The starting design is a 121-residue nanobody modelled against an HTH hxlR-type domain-containing protein from Methanobrevibacter, with its CDR3 loop lying across a largely helical surface.

Target sequence: MNVNTQLKNFPIDNVIQLIRKKWVVQIINDLFFGKTRFHEFKEDKPKLSNRVLSSCLKEMEDNGLIKRIVDKYDKKNVRYYLTEKGRSLNKIIYEMAIFSVDSEDYTDQTKDELKTVFKERLL

Starting nanobody: QLQLVETGGGLVKPGGSLRLSCVVSGFLDSNSILAWVRQAPGKELEWVSSIYLSDGDTYYEDSVKGRFTISTDNAKNTLYLQMSSLKPEDTAVYYCARRYKIMGIHITLHWGQGTQVTVSS

Co-folded model of the target and the binder:
């Protein structure tokens, strides 16, 4: 009987598990927009505590989405960058952003400007 | 066309005060977020403060809390930053910005030209 060739684990579930966690999409977006430092990820996110951010970054690192680079001469100088795997999410994040822009009550000109920014940063 | 013009920068001694102004021309909807962002010499851009026009809520970067106050006028076409207890570390070009919240992150689409603040003995 071949009806059980469908796996219980659907391939899309792997992607969902990577991005569904709180703050992951927002931090990936921040990284595409050039933020690399811990305090930059917290900017204008009043509900994002240091503990939650640390946990999120550690999990993203463990999942191979980001790498943590410590300066050899200044161990307080820590930066985070997308890995090749992390960057490969760019088109998914882009389409989510386009959907979000179109859902906003902005002028057509503003929507076009926002879409251009996302295109330049993610594609 | 949304335009943002900053004024009020200058030279001030440590412990002093300055009030920055940003005149906003063009359309601002009720969901607008206005912000101050600064860049110290040789440093990256640093968010300072934001105000949400929808509810008047204000937010501050940790190093300026209690010293800086963001506000708008009643017509919501001028943004202010009242700076007090100024430190040499506050020396920077200060930019006024219109930010858009998309997918829980903030995108700056429109910037002013900036105004220089120098805090020195």
């Amino acid at each position: 009987m071949n009806v059980n060739t469908q796996l219980k684990n659907f391939p899309i579930d792997n992607v969902i598990q990577l991005i569904r966690k709180k703050w992951v999409v927002q931090i990936i977006n921040d990284l595409f927009f050039g933020k690399t430092r811990f305090h930059e990820f917290k900017e204008d996110k009043p509900k994002l505590s240091n503990r939650v951010l640390s946990s999120c970054l550690k999990e993203m690192e463990d999942n191979g989405l980001i790498k943590r680079i410590v300066d050899k001469y200044d161990k307080k100088n820590v930066r985070y960058y997308l890995t090749e795997k992390g960057r490969s999410l760019n088109k998914i994040i882009y389409e989510m952003a386009i959907f979000s822009v179109d859902s906003e009550d902005y002028t057509d000109q503003t929507k076009d400007e926002l879409k251009t920014v996302f295109k330049e940063r993610l594609l | 066309q949304l335009q943002l013009v900053e004024t009020g920068g200058g030279l001030v001694k440590p412990g002093g005060s300055l009030r920055l102004s940003c005149v906003v021309s063009g359309f601002l909807d009720s969901n607008s977020i206005l912000a101050w962002v600064r860049q110290a010499p040789g440093k990256e851009l640093e968010w300072v403060s934001s105000i949400y026009l929808s509810d008047g809520d204000t937010y501050y970067e940790d190093s300026v809390k209690g010293r800086f106050t963001i506000s708008t006028d009643n017509a919501k076409n001028t943004l202010y930053l009242q700076m007090s207890s100024l430190k040499p570390e506050d020396t920077a070009v200060y930019y006024c910005a219109r930010r858009y919240k998309i997918m829980g992150i903030h995108i700056t689409l429109h910037w002013g030209q900036g105004t220089q603040v120098t805090v020195s003995s």

Residues are numbered sequentially along each chain, not by an antibody scheme. In CDR3, Tyr100, Ile102, Met103, Ile105, Ile107 and Leu109 pack against the target, while framework Glu44 forms salt bridges with target Arg37 and Arg79. Every structure and binding effect described here is predicted by computation, not measured. Each mutant is made from, and compared with, the best design so far, called the parent sequence.

## Positions 59 and 100

The first mutant changes Tyr59 to Lys and Tyr100 to Arg. Tyr59, in CDR2, rests on target Pro46, and Tyr100 on target Tyr106, Thr110 and Leu114. Predicted affinity is far lower, and no reliable binding pose emerges. Charged side chains probably substitute poorly at one or both of these uncharged contacts.

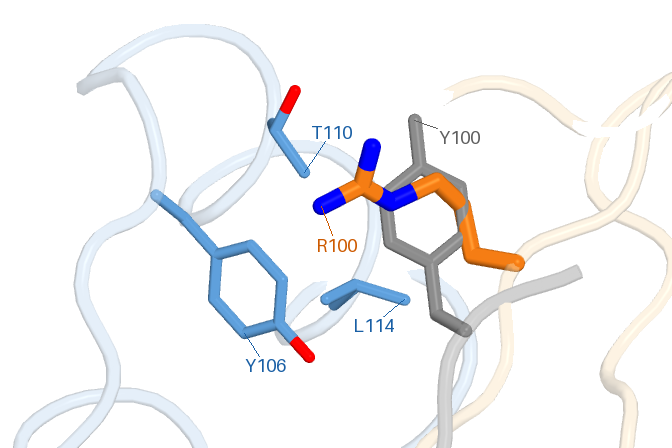
Tyr100 to Arg beside target Tyr106, Thr110 and Leu114, with the old side chain gray, the new one orange and target residues blue. Only one of the repeated predictions is pictured each time, with dashes for its possible hydrogen bonds; the description keeps to bonds found in a majority of the models.

## Positions 31, 100 and 107

Asn31 to Ala alters a CDR1 residue with no steady partner, while Tyr100 to Ile and Ile107 to Val alter two that share target Leu114. Predicted affinity increases, and all three replacements are carried forward. Ile100 and Val107 keep their predecessors' partners, Ala31 meets target Tyr106, and binder Asp29 gains hydrogen bonds to target Thr107 and Thr110. The smaller side chains may let CDR1 settle closer.

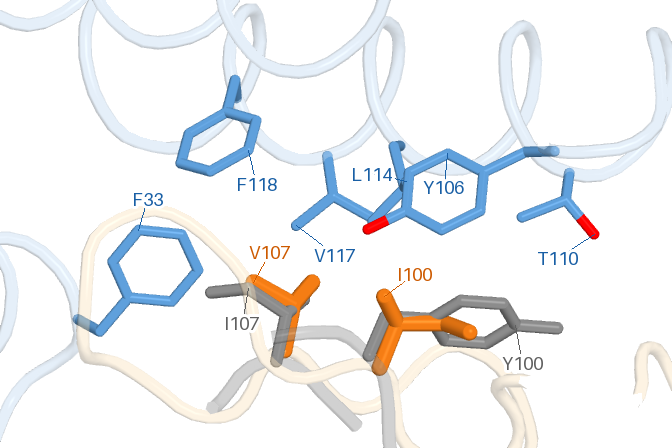
Ile107 to Val and Tyr100 to Ile among target Phe33, Tyr106, Thr110, Leu114, Val117 and Phe118.

## Positions 98 and 101

Arg98 to Ile replaces a residue bonded to target Thr110 and Glu113, and Lys101 to Tyr one that grazes target Asp44 and Tyr106. The pair is expected to enhance affinity and joins the parent sequence. Neither new residue makes much contact, so the benefit may be indirect: hydrogen bonds appear from binder Ser50 to target Asp44 and from the binder's Met103 backbone to target Asn29.

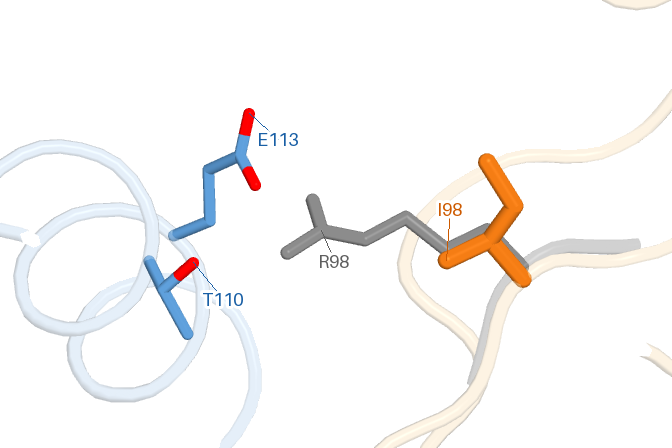
Arg98 to Ile near target Thr110 and Glu113.

## Positions 100 and 106

Ile100 to Thr alters the contact with target Tyr106, Thr110 and Leu114, and His106 to Lys replaces a hydrogen-bond partner of target Asp44. Predicted affinity decreases sharply, leaving no dependable pose. Threonine may offer too little nonpolar surface, and lysine, despite its complementary charge, may not reproduce the histidine's geometry.

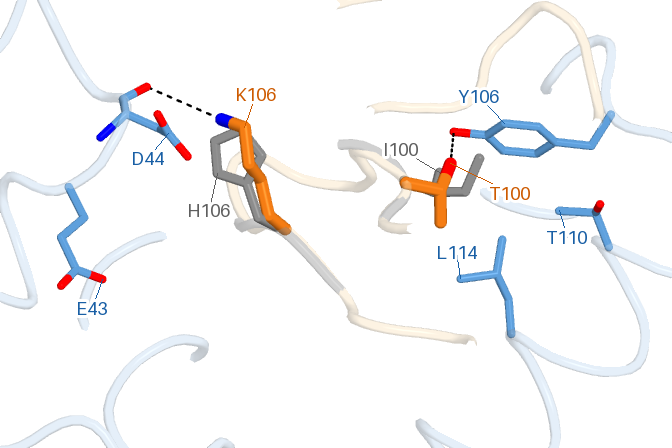
Ile100 to Thr and His106 to Lys with target Asp44, Tyr106, Thr110 and Leu114.

## Positions 29, 52 and 101

This mutant combines Asp29 to Ile, Tyr52 to Lys and Tyr101 to Lys. Asp29 hydrogen-bonds to target Thr107 and Thr110, whereas the tyrosines only brush the target. Predicted affinity is much lower, and the nanobody cannot be placed with confidence. Isoleucine's side chain cannot accept hydrogen bonds, a plausible cause, although the lysines may contribute.

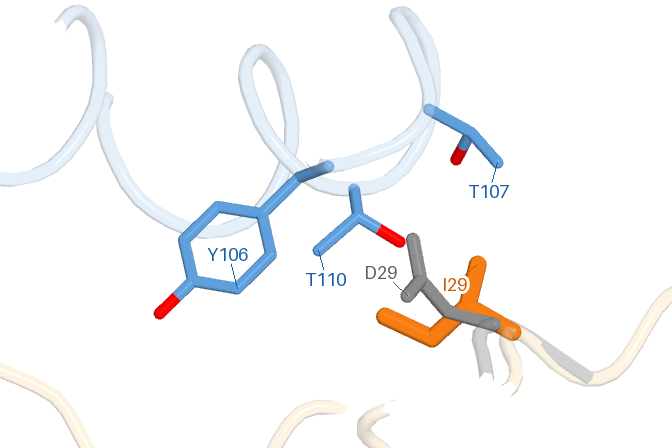
Asp29 to Ile, laid onto the parent's pose, near target Tyr106, Thr107 and Thr110.

## Positions 105 and 106

Ile105 to Val shortens a side chain lying on target Gln26, Asn29, Asp30 and Phe33, and His106 to Gln changes the partner of target Asp44. Together they are expected to reduce affinity. Val105 no longer reaches target Gln26, and both Gln106 and binder Ser50 lack hydrogen bonds to target Asp44, losses that probably explain the result.

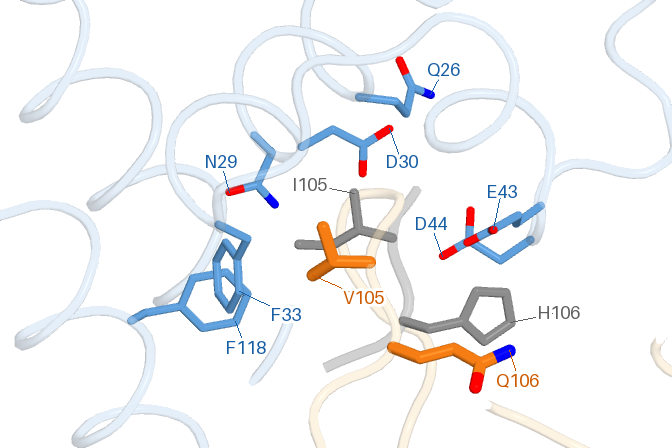
Ile105 to Val and His106 to Gln with target Gln26, Asn29, Asp30, Phe33 and Asp44.

## Positions 103 and 104

Met103 to Trp enlarges a residue seated on target Met96, Ala97, Ser100 and Phe118, while Gly104 to Gln adds a side chain near target Gln26 and Lys45. Predicted affinity is lower. Trp103 reaches target Val25 and Ile93, and Gln104 meets target Trp23, Gln26 and Lys45, but framework Trp47 loses its packing and binder Glu44 its bridge to target Arg79. The added bulk may shift the whole nanobody.

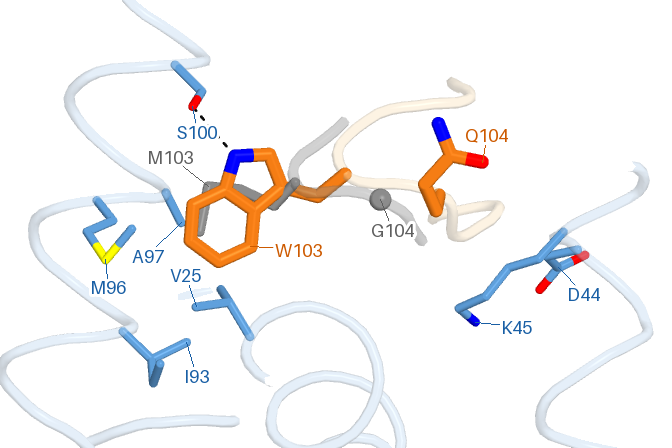
Met103 to Trp and Gly104 to Gln with target Val25, Lys45, Ile93, Met96, Ala97 and Ser100.

## Positions 106 and 107

His106 to Tyr changes the ring on target Asp44, and Val107 to Ile restores the starting residue against target Phe33, Leu114, Val117 and Phe118. Predicted affinity is about the same, so the parent sequence stands. Ile107 covers the same patch and the new tyrosine bonds to target Asp44 through its backbone. Some framework contacts lapse, but both replacements appear tolerated.

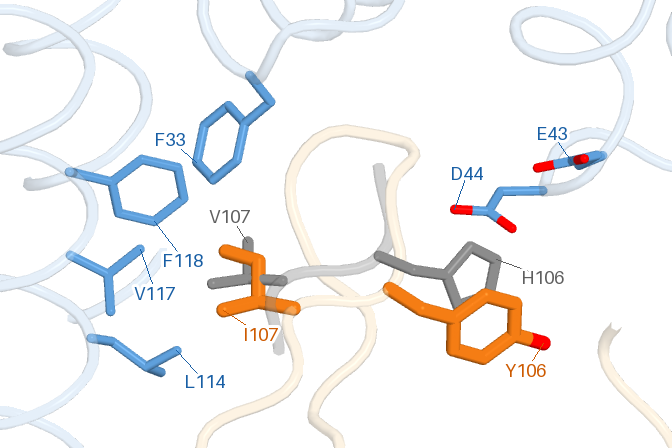
Val107 to Ile and His106 to Tyr with target Phe33, Asp44, Leu114, Val117 and Phe118.

## Positions 29 and 59

Asp29 to Asn removes the charge facing target Thr107 and Thr110, and Tyr59 to Trp enlarges the ring on target Pro46. Predicted affinity decreases greatly. Trp59 keeps that contact, but Asn29 makes none of the aspartate's hydrogen bonds. Since the two are similar in size, the carboxylate itself seems to matter.

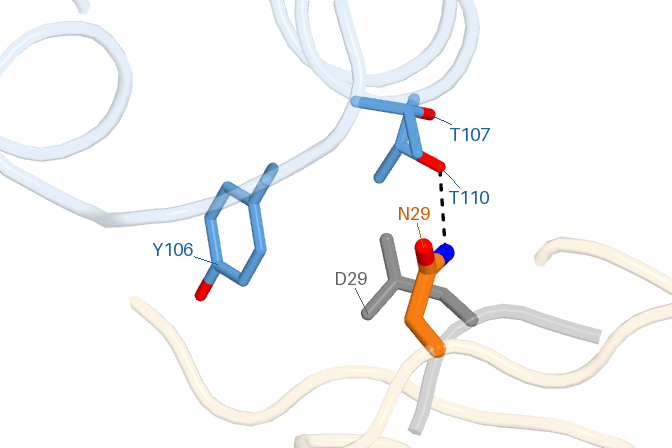
Asp29 to Asn beside target Tyr106, Thr107 and Thr110.

## Positions 31 and 52

Ala31 to Pro changes a residue on target Tyr106, and Tyr52 to Gln one that skims target Asp44. The mutant is expected to reduce affinity substantially. Pro31 retains its contact and Gln52 has no steady partner, while binder Ser50, Ile102 and Ile105 each lose an interaction. Proline may distort CDR1, or Tyr52 may support neighbouring loops; the contacts do not settle which.

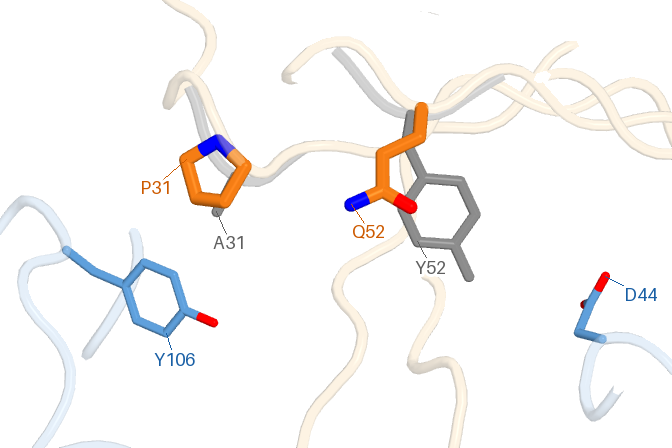
Ala31 to Pro and Tyr52 to Gln with target Asp44 and Tyr106.

## Positions 101 and 107

Tyr101 to Ala trims a residue at the fringe of target Tyr106, and Val107 to Glu changes one facing target Phe33, Leu114, Val117 and Phe118. Predicted affinity is far lower, with no credible pose. Burying a carboxylate among hydrophobic side chains is the likeliest cost, though losing the tyrosine may add to it.

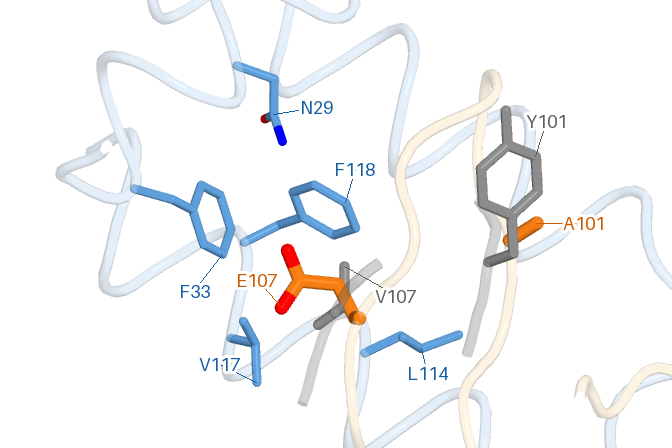
Val107 to Glu and Tyr101 to Ala with target Asn29, Phe33, Leu114, Val117 and Phe118.

## Positions 29 and 31

Asp29 to Glu lengthens the acid bonded to target Thr107 and Thr110, and Ala31 to Lys extends the residue on target Tyr106. Predicted affinity is essentially unchanged, and neither is retained. Glu29 preserves the hydrogen bonds, consistent with a preference for a carboxylate. Lys31 adds a salt bridge to target Glu104, without net benefit to the mutant.

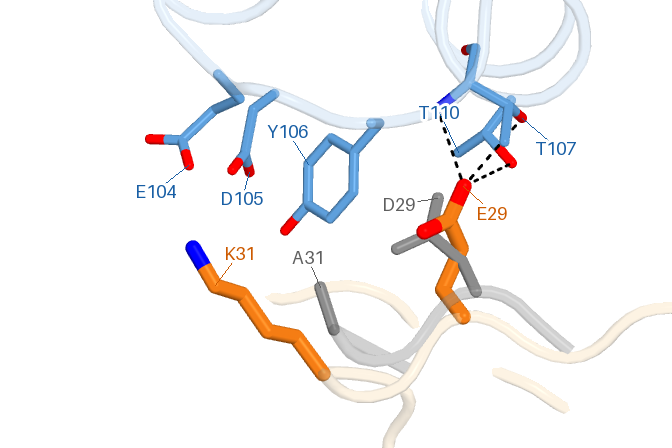
Asp29 to Glu and Ala31 to Lys with target Glu104, Tyr106, Thr107 and Thr110.

## Positions 27 and 104

Phe27 to Met and Gly104 to Phe change two lightly engaged residues, the first near target Thr107 and the second near target Gln26 and Lys45. Predicted affinity is higher, and both enter the parent sequence. Phe104 lies against target Trp23, Gln26 and Lys45, bonding to the last through its backbone, and binder Tyr101 now engages target Asp44. Met27 has no steady contact, so the new ring is the likelier contributor, although no mutant isolates it.

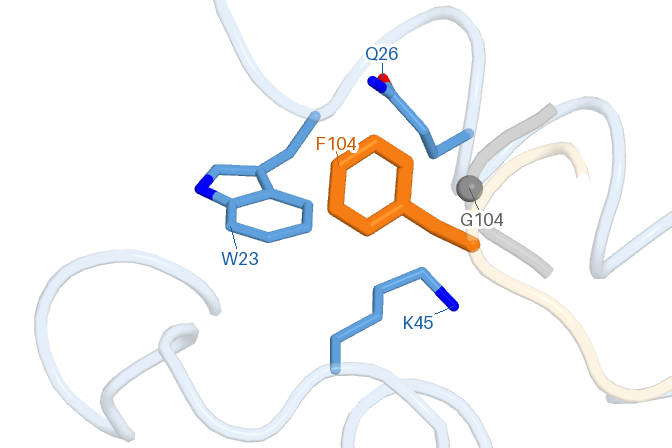
Gly104 to Phe beside target Trp23, Gln26 and Lys45.

## Positions 101, 102 and 104

Tyr101 to Arg and Phe104 to Tyr alter the rings on target Asp44 and Trp23, respectively, while Ile102 to Val shortens a residue touching target Ser100, Val101, Tyr106 and Phe118. Predicted affinity decreases. Val102 reaches only target Phe118, Arg101 keeps its hydrogen bond but loses packing, and Tyr104 lacks the backbone bond to target Lys45. A looser fit along the loop probably accounts for this.

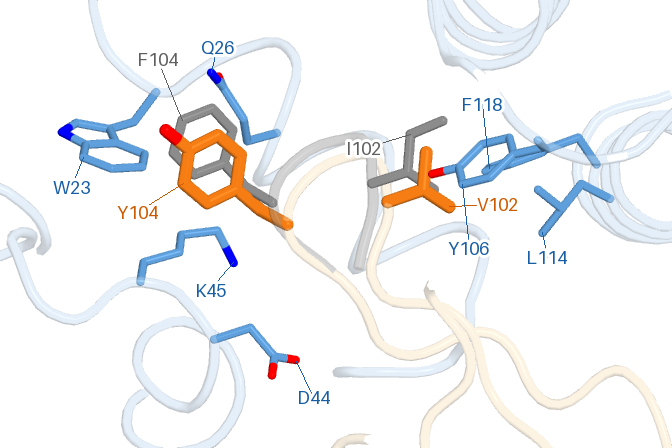
Ile102 to Val and Phe104 to Tyr with target Trp23, Gln26, Lys45, Tyr106 and Phe118.

## Positions 105 and 109

Ile105 to Pro replaces a residue now resting on target Phe33 and Lys35, and Leu109 to Ile one on target Glu113 and Leu114. A large decrease in predicted affinity follows, and no pose is trustworthy. Proline may force the CDR3 backbone out of shape, though the altered branching at position 109 could also matter.

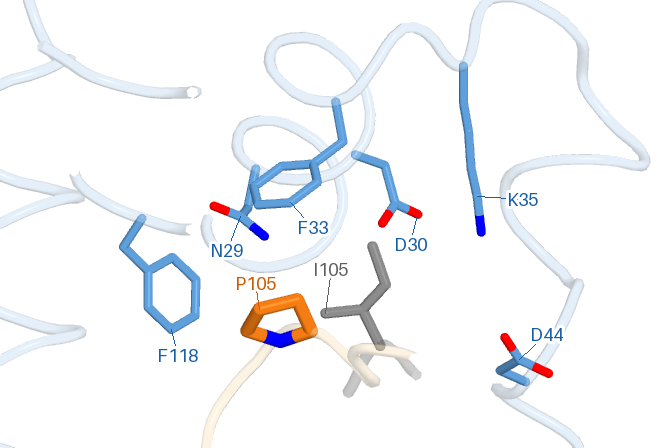
Ile105 to Pro near target Asn29, Asp30, Phe33 and Lys35.

## Positions 29, 102 and 109

Asp29 to Gln, Ile102 to Trp and Leu109 to Asn change the contacts around target Thr107, Val101 and Leu114, respectively. They are expected to reduce affinity severely, and the model finds no settled pose. Loss of the carboxylate, crowding by tryptophan and a polar amide against leucine could each be responsible.

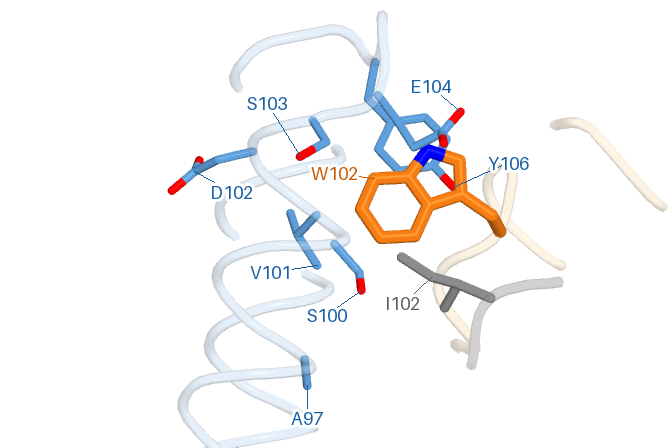
Ile102 to Trp, laid onto the parent's pose, near target Ala97, Ser100, Val101 and Tyr106.

## Positions 29, 101 and 104

Asp29 to Pro replaces the partner of target Thr107 and Thr110, while Tyr101 to Trp and Phe104 to His exchange the rings on target Asp44 and Trp23. Predicted affinity is much lower. Both new rings keep most of the earlier interactions, but Pro29 makes no hydrogen bonds to the target, and binder Ala31 leaves target Tyr106. Disruption of CDR1 is therefore the more probable cause.

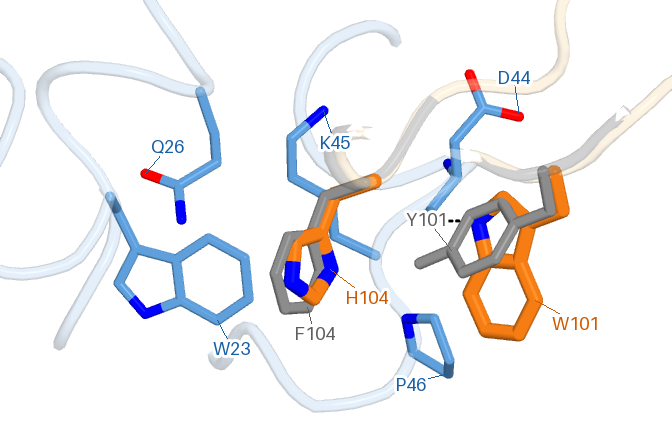
Phe104 to His and Tyr101 to Trp with target Trp23, Gln26, Asp44, Lys45 and Pro46.

## What the predictions favor

The best design of the series is the mutant that introduces Phe27 to Met and Gly104 to Phe. It also carries Asn31 to Ala, Arg98 to Ile, Tyr100 to Ile, Lys101 to Tyr and Ile107 to Val. Its predicted affinity is far higher than that of the start, and its interface is confidently modelled.

Final nanobody: QLQLVETGGGLVKPGGSLRLSCVVSGMLDSASILAWVRQAPGKELEWVSSIYLSDGDTYYEDSVKGRFTISTDNAKNTLYLQMSSLKPEDTAVYYCAIRIYIMFIHVTLHWGQGTQVTVSS

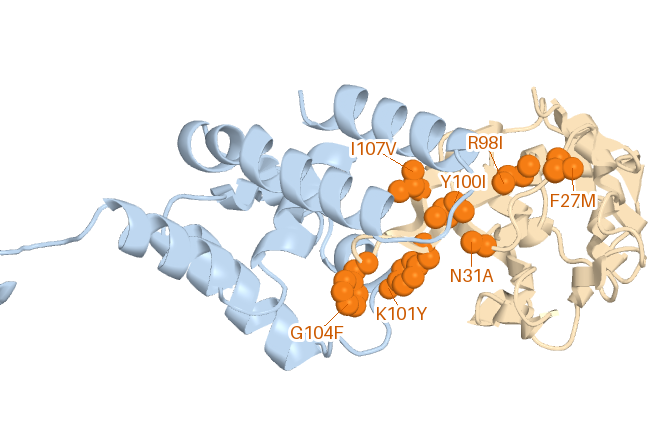
The final complex, with the target pale blue, the binder pale orange and side chains that differ from the start as orange spheres.

Because every mutant combines replacements, preferences at single positions remain inferences. The predictions favor a hydrophobic CDR3: Ile100, Val or Ile at 107, and Leu109 around target Leu114; Ile102 and Met103 against target Phe118; Ile105 on target Phe33; and Phe104 against target Trp23. Polar anchors flank this core, with Asp or Glu at binder position 29 for target Thr107 and Thr110, binder Tyr101 and His106 for target Asp44, and framework Glu44 for target Arg37 and Arg79.

They disfavor losing the acid at binder position 29, placing Arg or Thr at 100 or an acid at 107, and introducing proline at 29, 31 or 105. Shortening Ile102 or Ile105, or putting tryptophan at 102 or 103, also accompanies lower predicted affinity, so this surface appears to want nonpolar side chains closely matched in size to the space it offers.